Engineer: The target is an SRPBCC domain-containing protein from Bacillales.

Target sequence: MSKMISKTDGNILILEREFNAPKDLVFNAFSKPEQLTQWWGPSGWVLTSCSLNFTVDGTWYYCTKCTDINQGDFYGIESWGIGVYTEIIEGEKIVYTDYFSNAHGNESDKMPSTKITLTFEEIGGKTKLINRAEYGSAEALKTVLEMGVEQGISETWDRLDNHLDAIRKQ

Starting minibinder: SEARKMFKETLKFMKENAYLVPAQDMVYLYSNLKKLKKIAEKMSDEEGVKILRKALDKFKKYLELLQ

Co-folded model of the target and the binder:
């Protein structure tokens, strides 16, 4: 299992990991709503709503929900977001800005947003996924690092790895 | 205890900085709180559990007001 590499550049968090799948399979895991619902979220959380219009200026409206019934204080907590796509290069690159949202689909300009750039580089039949997350400030980046964002994304990408493995065995 | 000190420092940090956490990372904040509460429970640190529950409740109310 390949390890996630984490580094920072000012207010940008850069995460990399190699997946044992061709880049089109890895790209489709991010661009197909029926796939996103299979793997998105850290351990104990699932993507319960996923409305995806995968085109420039399209949106990804989503809800991630806690399904851990043994943690009653957390069970059923929902986290809503909406991504707005600004660049898509099929099989190679996805850029979107992630905003706060609610169950009614309202996006908020008053809350912090993050610009996400995903790149997919194929190396010997495997794919290097690079996630560049641009935060509003270095302080915002420091905050999410101190709250454990790296561990949470590592768990999410372990689920991606399992999803890709299941697809390849079909 | 050292674990309780860590939980109090986490609560203080979150109260002061939660407004900086963007939407996509919110689930990771919740996930981290869940793990810390589980640790407090395993250590039978009842005050630590109360601190973390209070932090969770305040954070949820904050988000409800902003959404």
């Amino acid at each position: 299992m390949s390890k996630m590499i984490s580094k920072t550049d000012g207010n940008i968090l850069i995460l990399e990991r190699e997946f044992n799948a061709p880049k089109d399979l890895v790209f489709n895991a991010f661009s197909k709503p029926e796939q996103l619902t299979q793997w998105w979220g850290p351990s104990g959380w699932v993507l319960t709503s996923c409305s995806l219009n995968f085109t420039v200026d399209g949106t990804w409206y989503y809800c991630t929900k806690c399904t851990d019934i043994n943690q009653g204080d957390f069970y059923g907590i929902e986290s809503w977001g909406i991504g707005v796509y600004t660049e898509i290069i099929e099989g190679e690159k996805i850029v979107y800005t992630d905003y706060f949202s609610n169950a009614h689909g309202n996006e908020s300009d008053k809350m912090p947003s993050t610009k996400i750039t995903l790149t997919f580089e194929e190396i010997g039949g495997k794919t290097k996924l690079i996630n560049r997350a641009e935060y509003g400030s270095a302080e915002a980046l420091k905050t999410v690092l101190e709250m454990g964002v790296e561990q949470g994304i590592s768990e999410t990408w372990d689920r991606l790895d399992n999803h890709l493995d299941a697809i390849r065995k079909q | 205890s050292e674990a309780r000190k860590m939980f109090k420092e986490t609560l203080k940090f979150m109260k002061e900085n939660a407004y900086l956490v963007p939407a996509q990372d919110m689930v990771y904040l919740y996930s981290n709180l869940k793990k810390l509460k589980k640790i407090a429970e395993k250590m039978s640190d009842e005050e630590g559990v109360k601190i973390l529950r209070k932090a969770l409740d305040k954070f949820k109310k904050y988000l409800e007001l902003l959404q």

Analyst: Every structure and outcome here is a computed prediction, not a laboratory measurement.

Engineer: Do binder substitutions F13N, K38E and L56E improve predicted binding, or are they a liability?

Analyst: They're a predicted liability. Binder F13 trades packing against target T143 and E146 for a hydrogen bond to E146. E56 puts a negative charge beside target D73, where leucine had packed, while position 38 hardly participates. Lost packing and repulsion may both contribute.

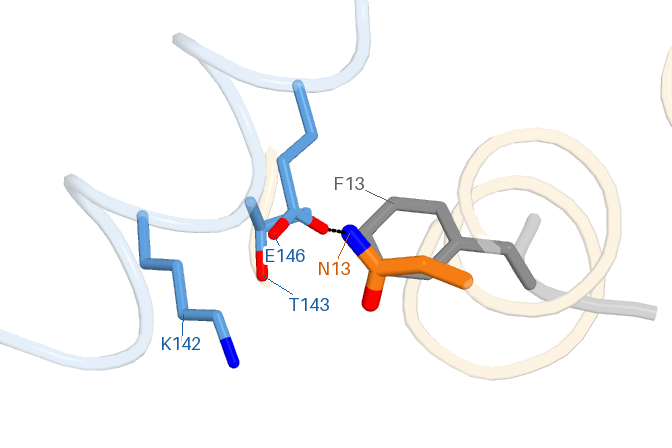
F13N beside target K142, T143 and E146, with the old side chain gray, the new one orange and target residues blue. Only one of the repeated predictions is pictured each time, with dashes for its possible hydrogen bonds; the text follows the consensus of the predictions, so the two can differ.

Engineer: Should the L20F, L33I variant be considered a downgrade from the reference, still the starting design?

Analyst: Yes, a large predicted downgrade. The original leucines touch target E139, A140 and T143, and F74, respectively. The variant cannot be placed reliably, so its contacts offer no explanation.

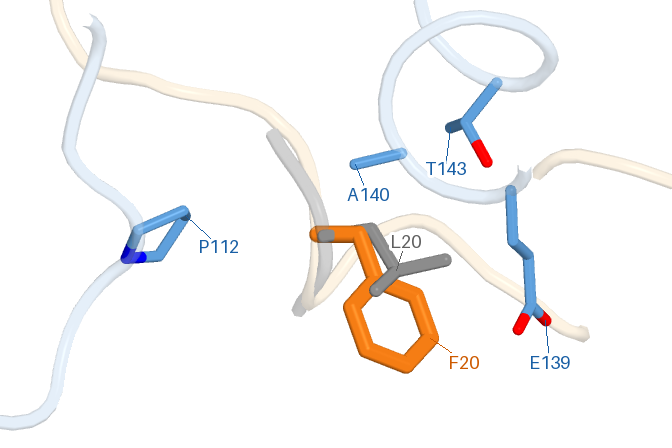
L20F near target P112, E139, A140 and T143.

Engineer: Do D25Q, L63M and Q67Y improve complementarity with the target?

Analyst: No, modelled binding worsens sharply, leaving no trustworthy pose. In the reference, binder D25 hydrogen-bonds to target Y135, Q67 bonds to the backbone of target S101, and L63 grazes target F100. Disturbing either bond could matter.

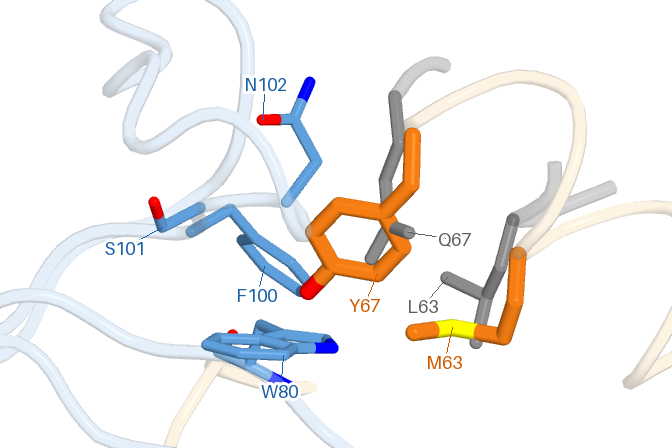
Q67Y and L63M overlaid on the earlier pose, near target W80, F100, S101 and N102.

Engineer: What would you expect D25E and L63I to do to binding strength, if anything?

Analyst: I'd expect them to weaken it greatly. Again the pose is uncertain. Binder D25 fits against target Y135, V144 and V149, and both replacements are longer, suggesting limited room. However, position 63 changes both times too.

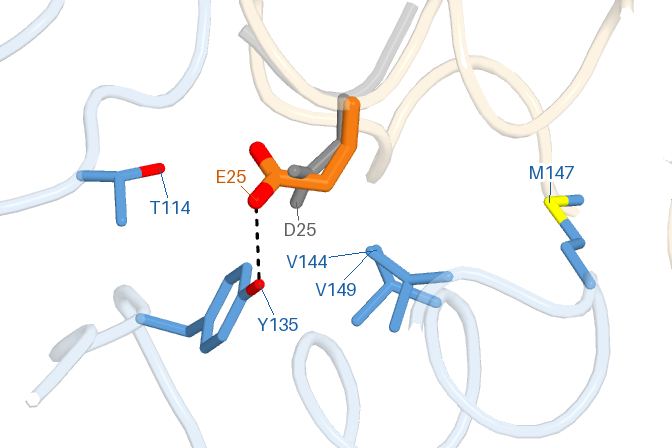
D25E among target Y135, V144 and V149.

Engineer: Do M26V and K34Y leave predicted binding intact?

Analyst: Yes, and they improve the prediction, making this the reference. In binder helix 2, V26 keeps methionine's contact with target F100. Y34 gives up a salt bridge to target D68 but still lies against Q71 and F74, and binder Y30 now reaches F74 too. Aromatic packing may suit that loop, though neither substitution is isolated.

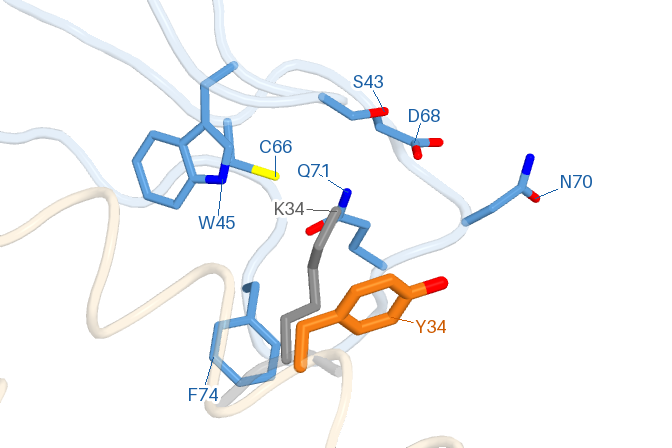
K34Y near target D68, Q71 and F74.

Engineer: Tighter or looser predicted binding after A18P and V27A?

Analyst: Much looser, as modelled. Shrinking binder V27 keeps target P42 and W45 but loses T64. Binder position 18 has no stable contact either way, yet proline could distort helix 1, whose contacts shift: its L20 leaves target E139 and T143.

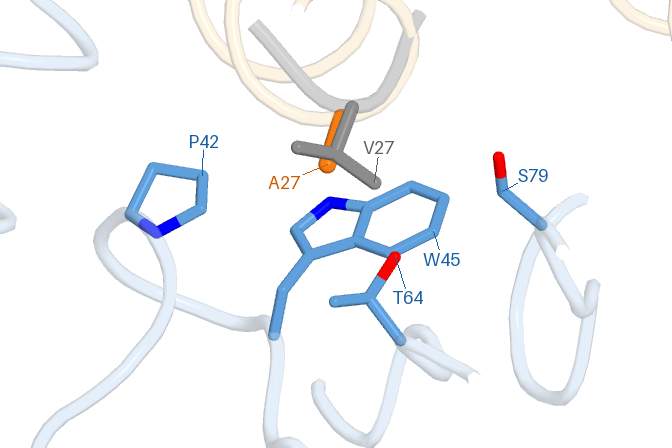
V27A beside target P42, W45 and T64.

Engineer: Do T10A and L65Y improve predicted binding, or are they a liability?

Analyst: Neither; they're computed to be neutral, so the reference stays. Neither position engages the target steadily, before or after.

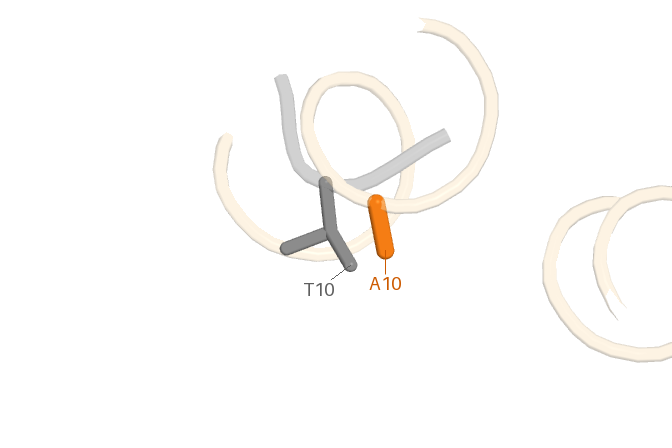
T10A, with no target residue close enough to draw.

Engineer: Is the L20A, Y28R variant a downgrade from the reference?

Analyst: Yes, a severe predicted downgrade. Binder Y28 rests against target P42, V149, G152 and I153 and hydrogen-bonds to T156. Arginine loses P42 and that bond, and its charge probably suits this nonpolar site poorly. Binder A20 also surrenders leucine's packing.

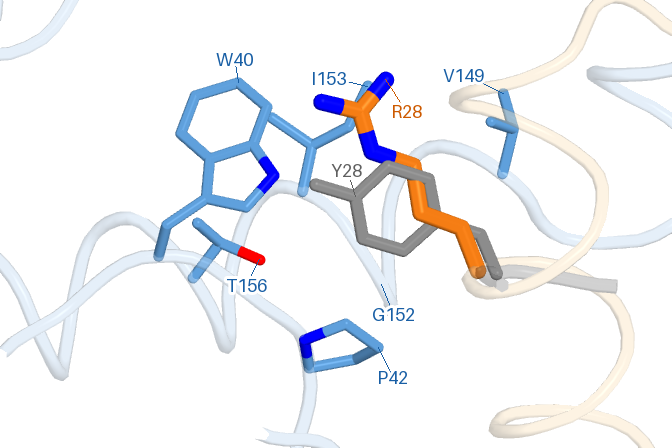
Y28R among target P42, V149, G152, I153 and T156.

Engineer: Do Y19E, Y28K and L66V improve complementarity?

Analyst: No, predicted binding is far worse. Binder K28 loses tyrosine's contacts with target V149 and T156, again bringing charge to a nonpolar site. Binder position 19 stays peripheral, and V66 keeps target M111 while adding F100, so lysine is the likeliest cause.

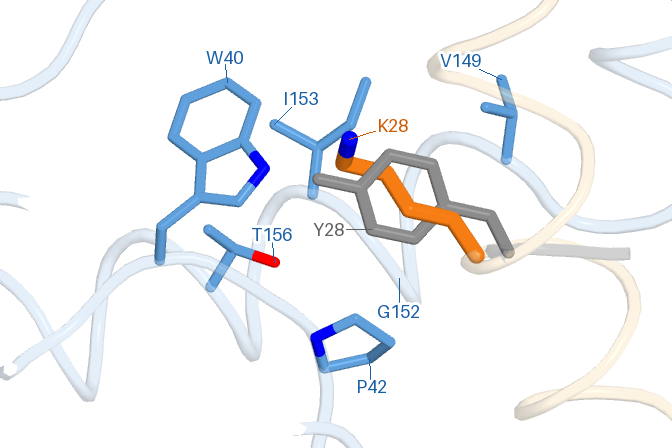
Y28K among target P42, V149, G152, I153 and T156.

Engineer: What would you expect A23V, L29F and K37S to do to binding strength?

Analyst: Probably weaken it, according to the prediction. S37 loses lysine's salt bridge to target D73, while F29 retains target M147. The bulkier V23 adds target D98 and Y99, but binder V26 loses target F100, possibly through crowding.

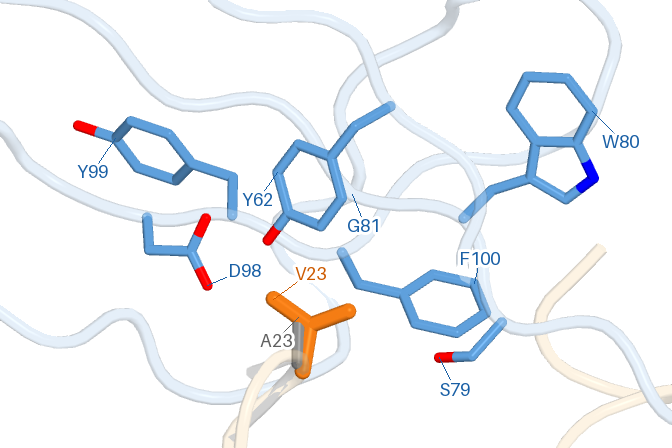
A23V near target D98, Y99 and F100.

Engineer: Do F13Y, V27A and K37I leave predicted binding intact?

Analyst: Yes, and the predicted gain is large, so this becomes the reference. I37 exchanges the salt bridge to target D73 for nonpolar contact with F74. Y13 keeps target T143, E146 and M147, and A27 keeps target P42, W45 and T64. Binder N17 gains a hydrogen bond to target E139, while Y28 loses its bond to target T156. Credit cannot be divided, but V27A is evidently tolerated here, casting suspicion on its earlier partner, A18P.

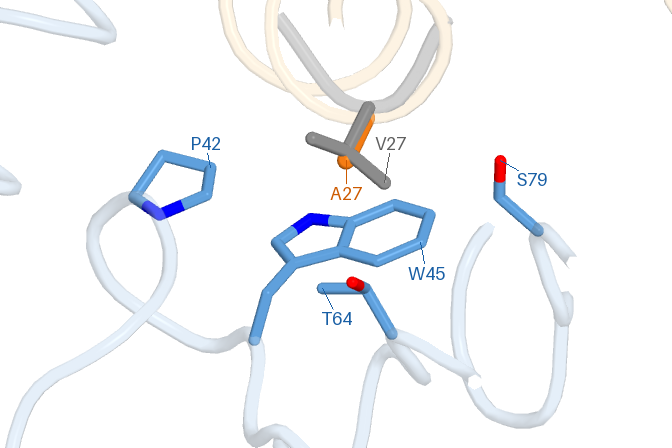
V27A beside target P42, W45, T64 and S79.

Engineer: Tighter or looser predicted binding after L20V and Y28P?

Analyst: Far looser, by prediction. V20 loses target E139 and A140, and P28 loses target P42 and V149. Proline removes the aromatic ring and may also strain binder helix 2.

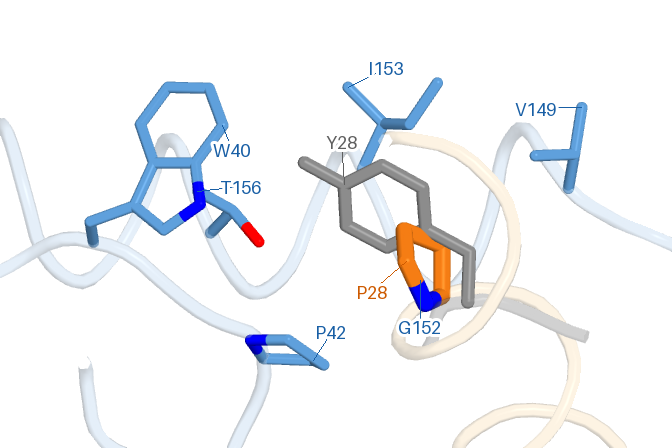
Y28P among target P42, V149, G152 and I153.

Engineer: Do L20V, Y28P and L29I together improve predicted binding, or are they a liability?

Analyst: They're a major predicted liability. V20 touches target A140 and T143 this time, and I29 adds target V149. But P28 still misses target P42, and binder N17 loses its bond to target E139. Nearby packing apparently cannot compensate.

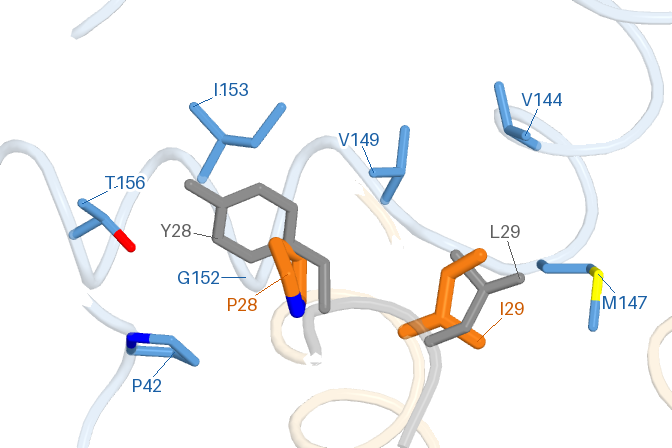
Y28P and L29I near target P42, V144, M147 and V149.

Engineer: Should the A27P, Y28W, R53K variant count as a downgrade?

Analyst: No, essentially a lateral move in the prediction, and the reference stays. W28 keeps tyrosine's contacts and adds target W40 and a hydrogen bond to T156, consistent with a site that suits aromatics. P27 adds target S79, so proline is not always disruptive. K53 loses arginine's salt bridge to target D73, perhaps offsetting those gains.

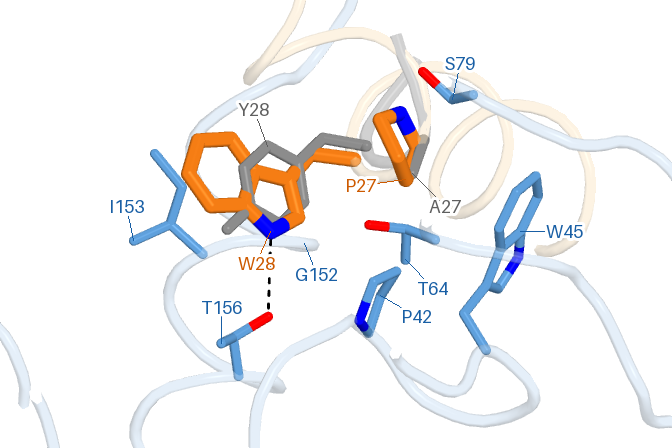
Y28W and A27P near target P42, W45, S79 and T156.

Engineer: Do A18P and Y19G improve complementarity?

Analyst: No, computed binding worsens greatly. Neither position has much target contact before or after, but neighboring binder N17 loses its hydrogen bonds to target E139 and T143. Proline and glycine both tend to destabilize helices, so the damage is plausibly indirect.

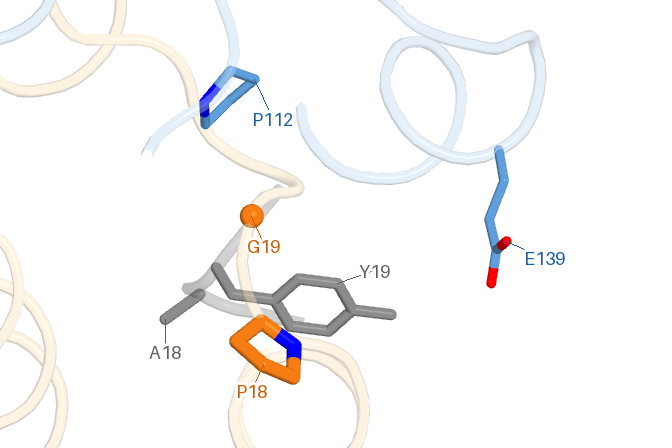
Y19G and A18P near target P112 and E139.

Engineer: What would you expect L29I and Y30L to do to binding strength, if anything?

Analyst: I'd expect next to nothing, so the reference stays. I29 retains target V144 and M147, and L30 retains target W45, F74 and I77. Nonpolar bulk seems sufficient at both positions.

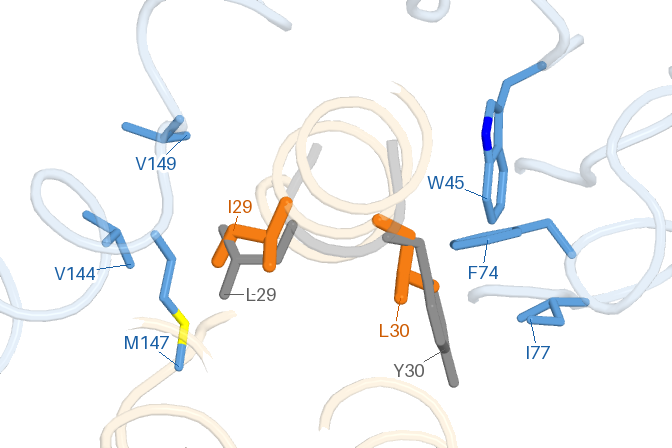
Y30L and L29I beside target W45, F74, I77, V144 and M147.

Engineer: Do A18P and Y28P leave predicted binding intact?

Analyst: No, they're predicted to impair it badly. P28 loses target P42 and V149. P18 makes no stable contact, but binder N17 again loses both hydrogen bonds. Both helices may be disturbed.

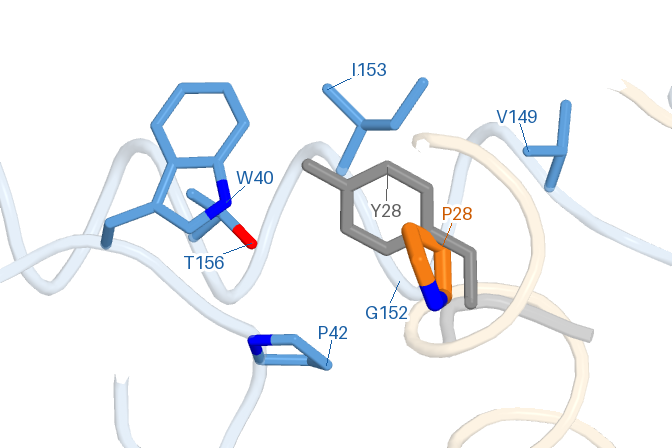
Y28P among target W40, P42, V149 and I153.

Engineer: Which design comes out best overall?

Analyst: The one carrying M26V and K34Y plus F13Y, V27A and K37I. It has a confidently modelled interface and is predicted to be far better than the start.

Final sequence: SEARKMFKETLKYMKENAYLVPAQDVAYLYSNLYKLIKIAEKMSDEEGVKILRKALDKFKKYLELLQ

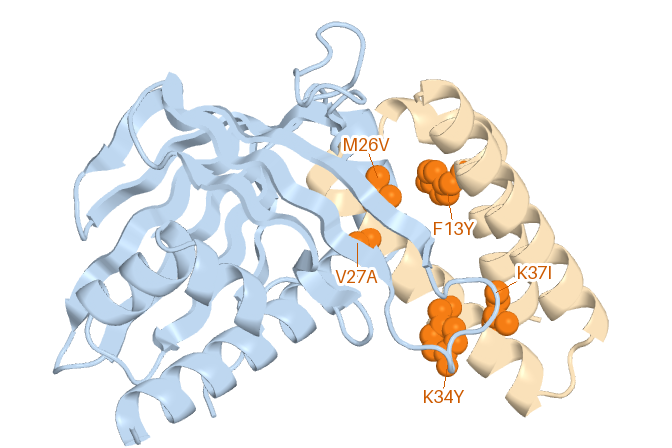
The final complex, with the target pale blue, the binder pale orange and side chains that differ from the start as orange spheres.

Engineer: What does this target want from a binder?

Analyst: The predictions favor an interface carried by binder helix 2, with an aromatic at 28 against target P42, V149, G152 and I153. Around it they favor compact nonpolar residues at binder 23, 26 and 27, and nonpolar bulk at 29 and 30. Binder Y34 and I37 appear to suit target F74, though each arrives with other substitutions.

Polar contacts come from binder D25 to target Y135, binder N17 to target E139 and T143, and binder Q24, never varied, to target Y96 and D98. The predictions favor keeping binder L20 and avoiding positive charge or proline at 28, longer side chains at 25, proline at 18, and an acid beside target D73. Each of these is an inference from substitutions made in combination.